Student: The target is an AMP-dependent synthetase and ligase from Nitrosopumilales.

Target sequence: MLSYLNKKISDAASIAIPDDITGEAIVVFFVSDVSEKLPVSEISDYVAEKIGKLARPKLLFQLSDLPKTRTGKIMRRLLKSKLLGDDLGDLSSLENPDVLDEIEKLS

Starting nanobody, numbered sequentially: DVQLVESGGGVVQPGGSLRLSCVASGYTFSLAYMGWYRQAPGKEREKVAHIIVGGITGYADSAKGRFTISRDESKNTVYLQMNSLRPEDTAAYYCRAQPEYQIEGYWGQGTLVTVSS

Here is the predicted structure of the unmutated complex.
């Protein structure tokens, strides 16, 4: 039995934002449909495997889905813009606009 | 672990101002995310403002231009300055904090703001 078949995280994205102390802070947004608490190490392992090696994420947010284009490309700029309080710009390629309301609430 | 205590709520007339405070204690890492949320009777809780690492702030549309979030790291305190208050700002206001390198956020017990003439 392969251990990755027990993964509880179905998708993730990372962005970098400015940080006064370390220069940059890594923020991870992840998708999970399990109700149980997920350890940070499990999320970090998923991100390292799927996206590539990262510094330890300073912030982690769970979402029901990530903002995507029709072809499934993750629109990281929207995640970053929401955190930074910036205008979202052109949304014409955004396939799943309902996710923006969830990002706005960041729980 | 982390304990958050809000204060500064009260009753105020429309057009008035209040300053909310949230004091955090019981943690070993810096708080990478702090935010103010509110819940009016019969409504879902909504974000009002947040402040994250680097001093970056974000506001809900309903708060922009009237509310200001700030933090004093030396006192482990986050503030919400609320100006030009309206009756629709009446709600319980909650502080939320998320320490560095953790998924879990911590909530305060809330402070009540009532705006009525």
């Amino acid at each position: 039995m392969l251990s990755y078949l027990n993964k509880k995280i179905s998708d993730a994205a990372s962005i970098a934002i400015p940080d006064d102390i370390t220069g940059e802070a890594i923020v991870v947004f992840f998708v999970s449909d399990v109700s149980e608490k997920l350890p940070v190490s499990e999320i970090s392992d998923y991100v390292a495997e799927k996206i590539g090696k990262l510094a330890r994420p300073k912030l982690l947010f769970q979402l029901s889905d990530l903002p995507k284009t029709r072809t499934g490309k993750i629109m990281r700029r929207l995640l970053k813009s929401k955190l930074l309080g910036d205008d979202l710009g052109d949304l014409s390629s955004l396939e799943n606009p309902d996710v923006l309301d969830e990002i706005e609430k960041l729980s | 672990d982390v304990q958050l205590v809000e204060s500064g709520g009260g009753v105020v007339q429309p057009g008035g101002s209040l300053r909310l405070s949230c004091v955090a204690s019981g943690y070993t890492f810096s708080l990478a995310y702090m935010g103010w949320y509110r819940q009016a009777p019969g409504k879902e809780r909504e974000k009002v403002a947040h402040i994250i690492v680097g001093g970056i702030t974000g506001y809900a549309d309903s708060a922009k231009g009237r509310f200001t979030i700030s933090r004093d790291e030396s006192k482990n305190t986050v503030y919400l300055q609320m100006n030009s208050l309206r009756p629709e700002d009446t709600a319980a206001y909650y502080c939320r904090a998320q320490p560095e390198y953790q998924i879990e956020g911590y909530w305060g017990q809330g402070t009540l703001v009532t705006v009525s003439s």

Tutor: All effects on binding are estimated from modeled structures, and none has been tested experimentally.

Student: What happens with G54A in CDR2 and Q102L in CDR3?

Tutor: Predicted binding is far weaker, with no reliable pose. In the parent sequence, G54 grazes target P18, D19 and D20, while Q102 grazes target V40 and L60. Either mutation could be responsible.

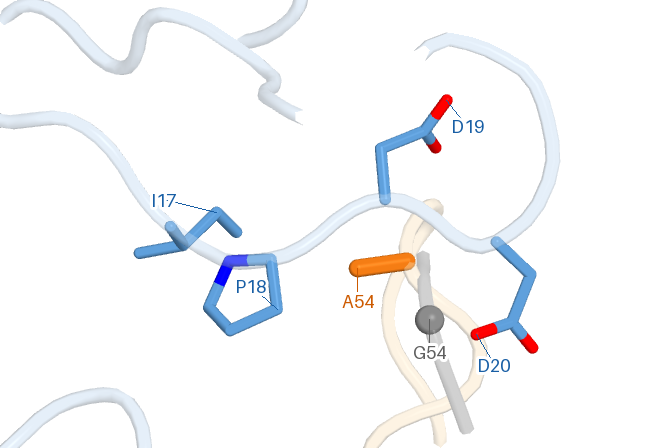
G54A near target P18, D19 and D20, with old side chains gray, new ones orange and target residues blue. In every panel, a dashed line is a polar contact in that particular model; some don't hold up in repeat predictions, and the text doesn't count them.

Student: And V53P with I56N, both in CDR2?

Tutor: The calculation favors this variant, which becomes the parent sequence. P53 keeps valine's contact with target K58 but loses I17; N56 keeps target L84 but loses P18. Proline may steady the loop, though the contacts don't explain the gain.

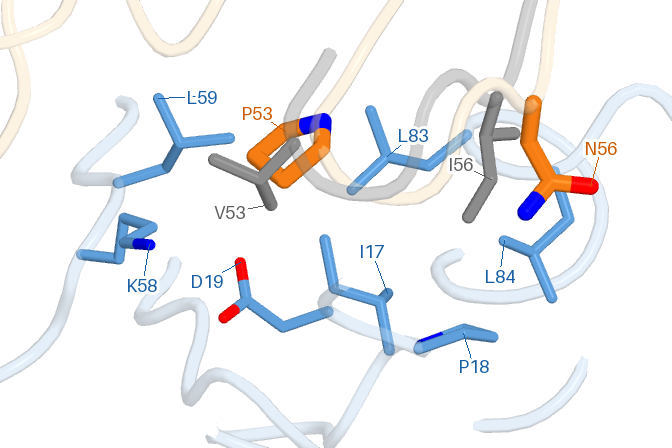
V53P and I56N beside target I17, P18, K58 and L84.

Student: What about G58A in CDR2?

Tutor: Predicted affinity increases, so A58 stays. Glycine only brushes target G85, whereas alanine also brushes K82 and L83. Elsewhere, binder Y37 and R96 gain hydrogen bonds to the backbone of target K105 and L106, and P53 meets target L59. The methyl group may subtly reseat the nanobody.

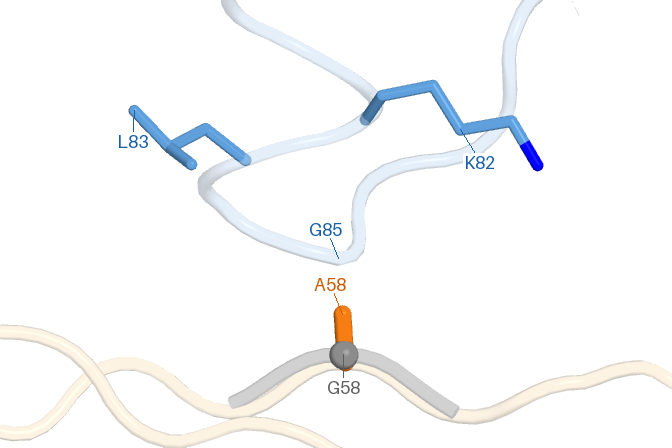
G58A near target K82, L83 and G85.

Student: How does H50Y in CDR2 fare?

Tutor: It is predicted to bind far worse, and no dependable pose emerges. Histidine rests against target L83 and hydrogen-bonds to its backbone. The longer tyrosine probably cannot fit the same geometry.

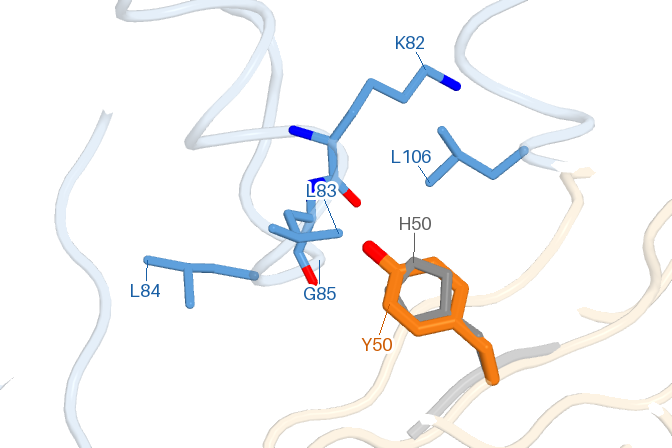
H50Y overlaid on the parent pose, near target L83 and L84.

Student: And G105S in CDR3?

Tutor: Predicted binding is stronger, and S105 joins the parent sequence. Neither residue steadily touches the target. Binder I103 gains target K37 while binder W107 loses target S107, so any benefit seems indirect, perhaps through loop shape.

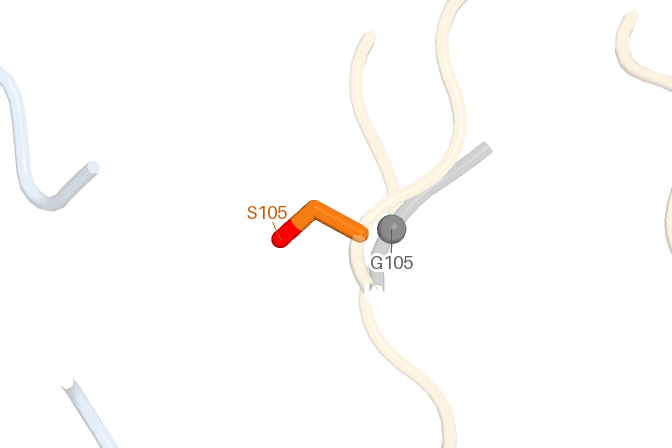
G105S, with no target residue close enough to draw.

Student: What of A32V in CDR1, with P53D, G54L and N56D?

Tutor: The calculation strongly disfavors them. V32 adds target K58 to its L59 contact, L54 only skims target D20, and D56 retains target L84. D53 trades proline's packing for a salt bridge to target K58, while binder E100 loses its own. D53 also sits near target D19, so repulsion may contribute.

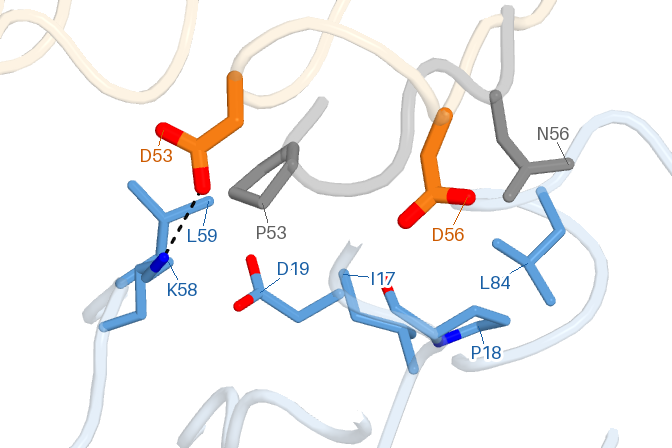
P53D and N56D near target D19, K58 and L84.

Student: Suppose we combine I52M and N56H in CDR2 with Y101L and I103L in CDR3?

Tutor: Predicted affinity decreases sharply. M52 adds target I17 and L59 to L83, H56 adds target P18, and L103 swaps target K37 for I43. L101 keeps the backbone hydrogen bond to target K58 but loses tyrosine's packing against R56, P57 and K58. Losing that broad ring may outweigh the additions, though no mutation is isolated.

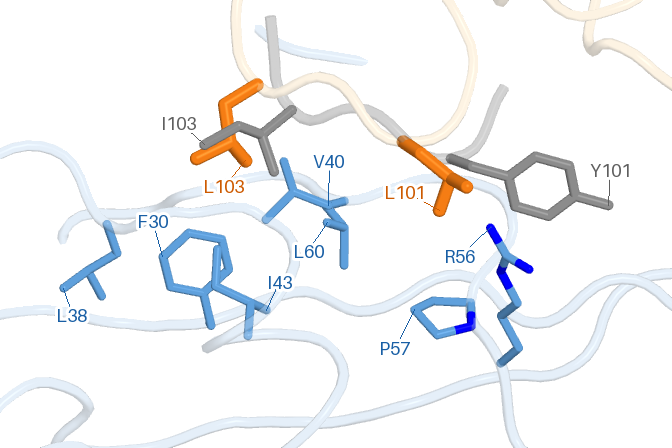
I103L and Y101L with target F30, L38, R56 and P57.

Student: What does E100Y in CDR3 do?

Tutor: Predicted binding is weaker. Tyrosine lies against target K58 and L59 and hydrogen-bonds to D19, but gives up glutamate's salt bridge to K58. Binder P53 also loses target K58 and L59. In this setting, the new contacts apparently don't repay the losses.

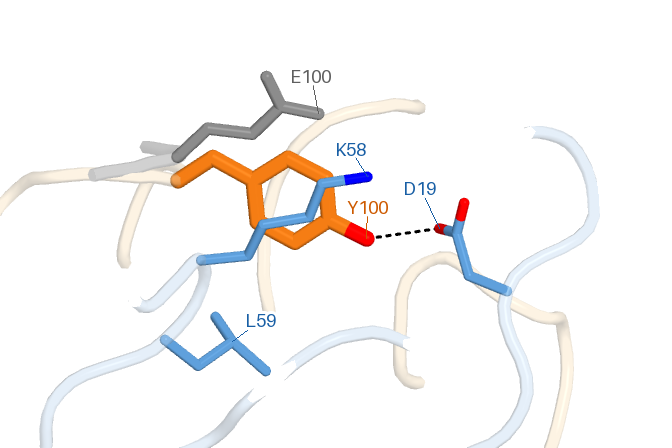
E100Y beside target D19, K58 and L59.

Student: And I103V?

Tutor: Predicted affinity is essentially unchanged, and the parent sequence stands. The shorter valine keeps target K37 and L60 but loses F30 and L38, suggesting that this largely hydrophobic patch needn't be filled completely.

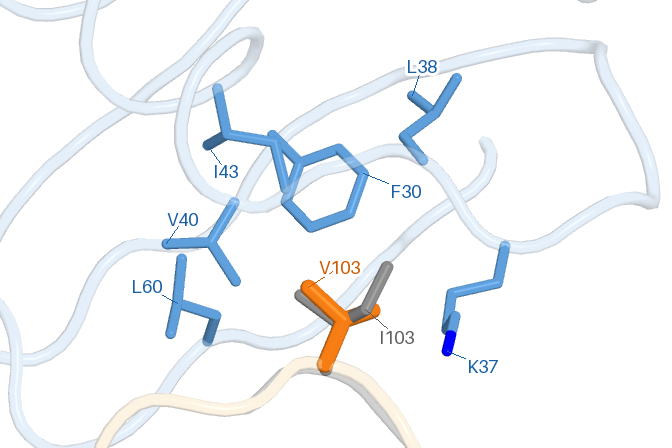
I103V facing target F30, K37, L38 and L60.

Student: How about Y33S in CDR1, with I52D, Y101V and E104D in CDR3?

Tutor: The variant is predicted to bind far worse and has no credible pose. In the parent sequence, Y33 lies against target F61 and L106, I52 against L83, and Y101 along R56 to K58, while binder E104 forms a salt bridge with target K37. Removing two rings, putting a charge beside leucine and shortening the acid could each hurt.

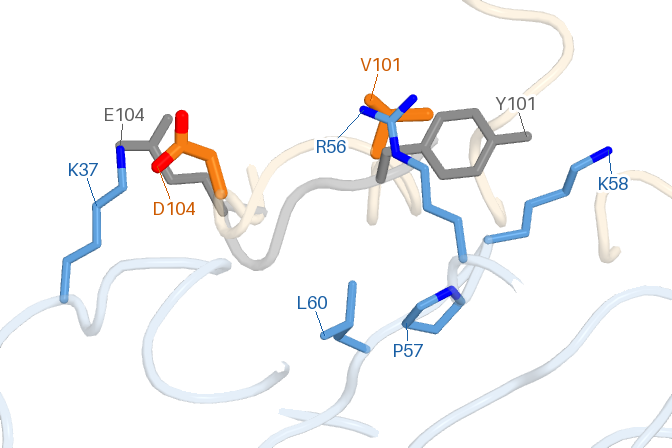
Y101V and E104D overlaid on the parent pose, near target K37, R56, P57 and K58.

Student: And Y33V, I52Y, G54A and I103T?

Tutor: Predicted binding is much weaker, without a trustworthy pose. The mutations remove the ring against target F61, add bulk near target L83 and P18, and bring a hydroxyl to the patch around target F30. Their effects can't be separated.

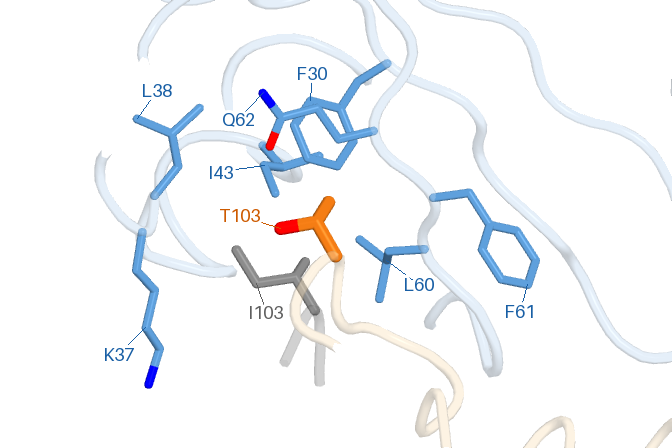
I103T overlaid on the parent pose, near target F30, L38 and L60.

Student: What comes of P53L with G54S?

Tutor: The calculation disfavors the pair. L53 keeps target I17 and K58 and exchanges L59 for D19, while S54 presses on target P18, which glycine only grazes. Binder I103 loses target L38. The loop may prefer the backbone shape that proline and glycine allow.

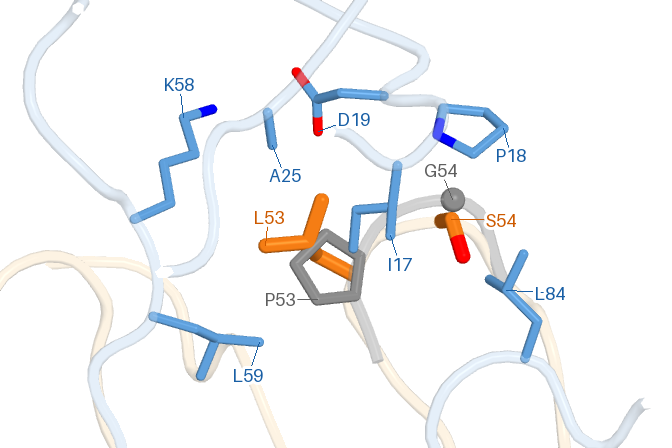
P53L and G54S near target I17, P18, D19 and K58.

Student: What about I52G, G54Y, N56R and I103Q?

Tutor: Predicted affinity falls steeply, and the pose is uncertain. The variant removes the side chain against target L83, adds bulk near target P18 and L84, and offers a polar amide to target F30 and L60. Any of these might contribute.

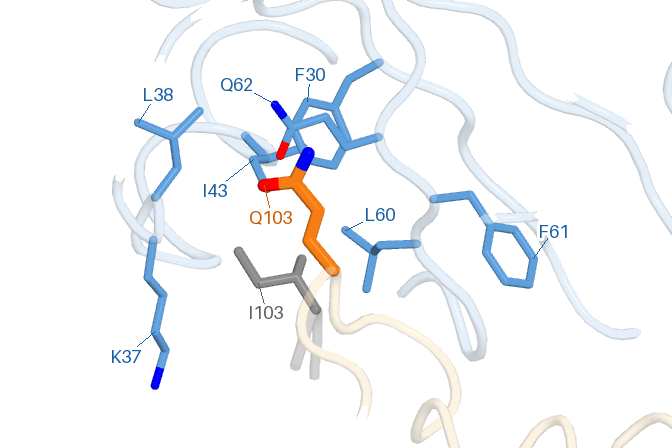
I103Q overlaid on the parent pose, near target F30, L38 and L60.

Student: And R96G in CDR3?

Tutor: It is predicted to bind much worse. Arginine hydrogen-bonds to the backbone of target L106 and touches S107, whereas glycine merely brushes target I21. Framework Y37, E44 and K47 also lose their polar links to target E104 and K105, suggesting that R96 anchors the target's C-terminal end.

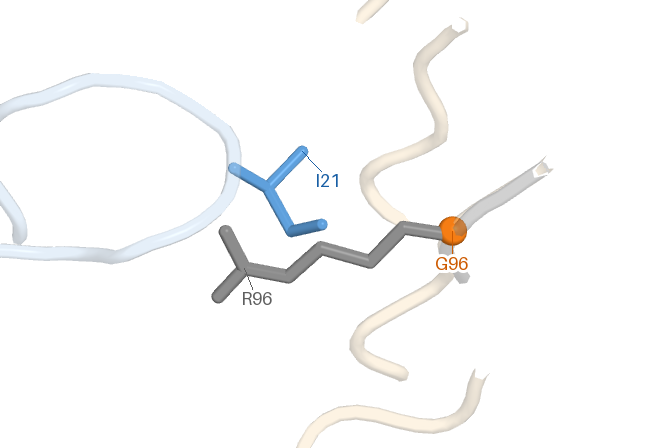
R96G near target I21, with the parent binder overlaid on the new pose.

Student: How does G54P fare?

Tutor: The calculation strongly disfavors it. Proline presses on target D20, where glycine barely reaches, and binder P53 loses target L59. Glycine's small size or backbone freedom probably matters here.

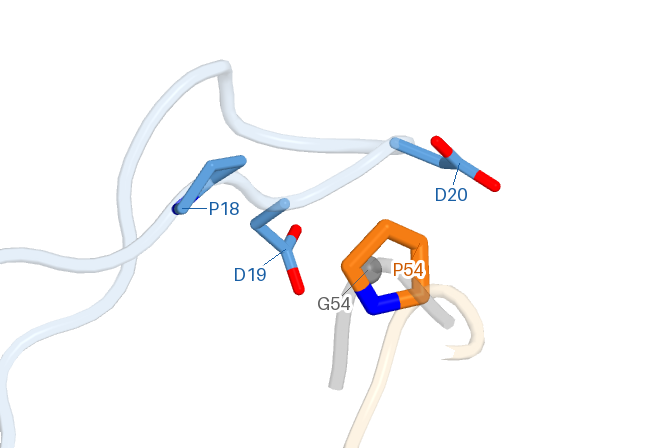
G54P beside target P18, D19 and D20.

Student: And G54L with E104Q?

Tutor: Predicted binding is far weaker. L54 now lies against target I17, P18 and D19. Q104 reduces the salt bridge with target K37 to a hydrogen bond, and binder I103 loses K37. Either mutation may hurt, but every variant replacing G54 so far loses ground.

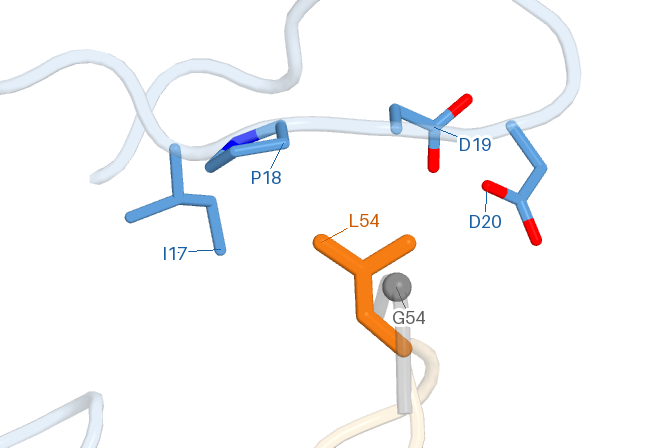
G54L against target I17, P18 and D19.

Student: What about L31F in CDR1 and G55N in CDR2, with E100Y and I103V?

Tutor: Predicted affinity increases, and all four are kept. Positions 31 and 55 have no steady target contact before or after. Y100 touches target K58 without the salt bridge, and V103 retains only target F30. Binder I52 gains target L59, and N56 hydrogen-bonds to the backbone of target P18. Since E100Y alone is disfavored and I103V neutral, a reshaping of CDR2 may help, but no single mutation earns the credit.

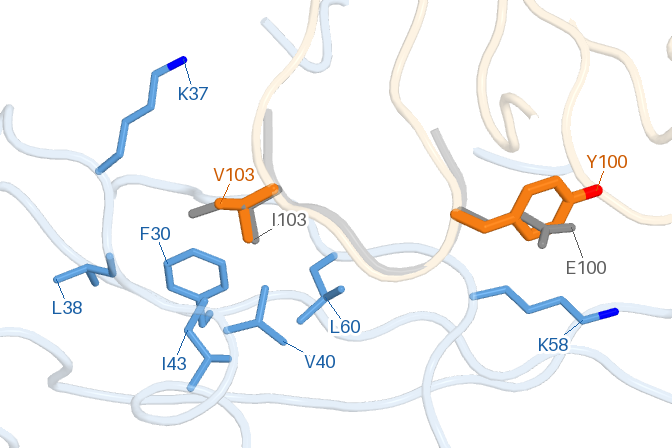
I103V and E100Y near target F30, K58 and L60.

Student: Which design is best overall?

Tutor: That last variant, which is predicted to bind far better than the start, with a confidently modeled interface. It carries L31F, V53P, G55N, I56N, G58A, E100Y, I103V and G105S.

Final sequence: DVQLVESGGGVVQPGGSLRLSCVASGYTFSFAYMGWYRQAPGKEREKVAHIIPGNNTAYADSAKGRFTISRDESKNTVYLQMNSLRPEDTAAYYCRAQPYYQVESYWGQGTLVTVSS

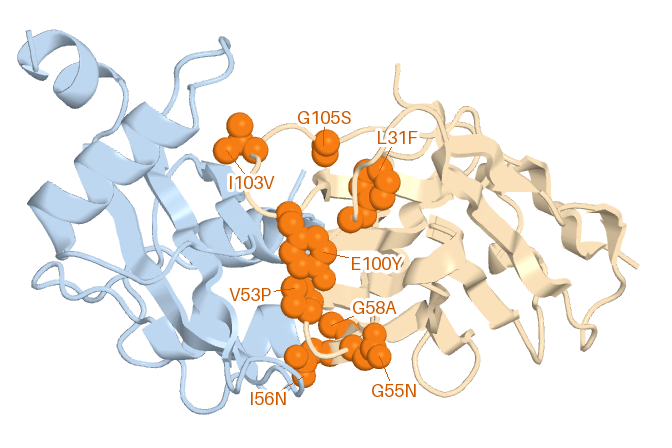
The final complex, with the target pale blue, the binder pale orange and mutated side chains as orange spheres.

Student: So what does this target want from a binder?

Tutor: The predictions favor keeping H50 at the backbone of target L83, and R96 at the target's C-terminal end alongside framework Y37, E44 and K47. The best model also places aromatic Y33 on target F61 and L106, Y101 along target R56 to K58, aliphatic I52 among target I17, L59 and L83, and acidic E104 at target K37, though these four are mutated only in combinations. Binder Q98 bonds to the backbone of target L60.

The calculations also favor proline at binder position 53 paired with asparagine at 56, alanine at 58 and serine at 105. Isoleucine or valine suits 103, while tyrosine at 100 depends on its company. They argue against replacing G54, enlarging H50 to tyrosine, stripping R96 and, less certainly, placing an acid near target D19.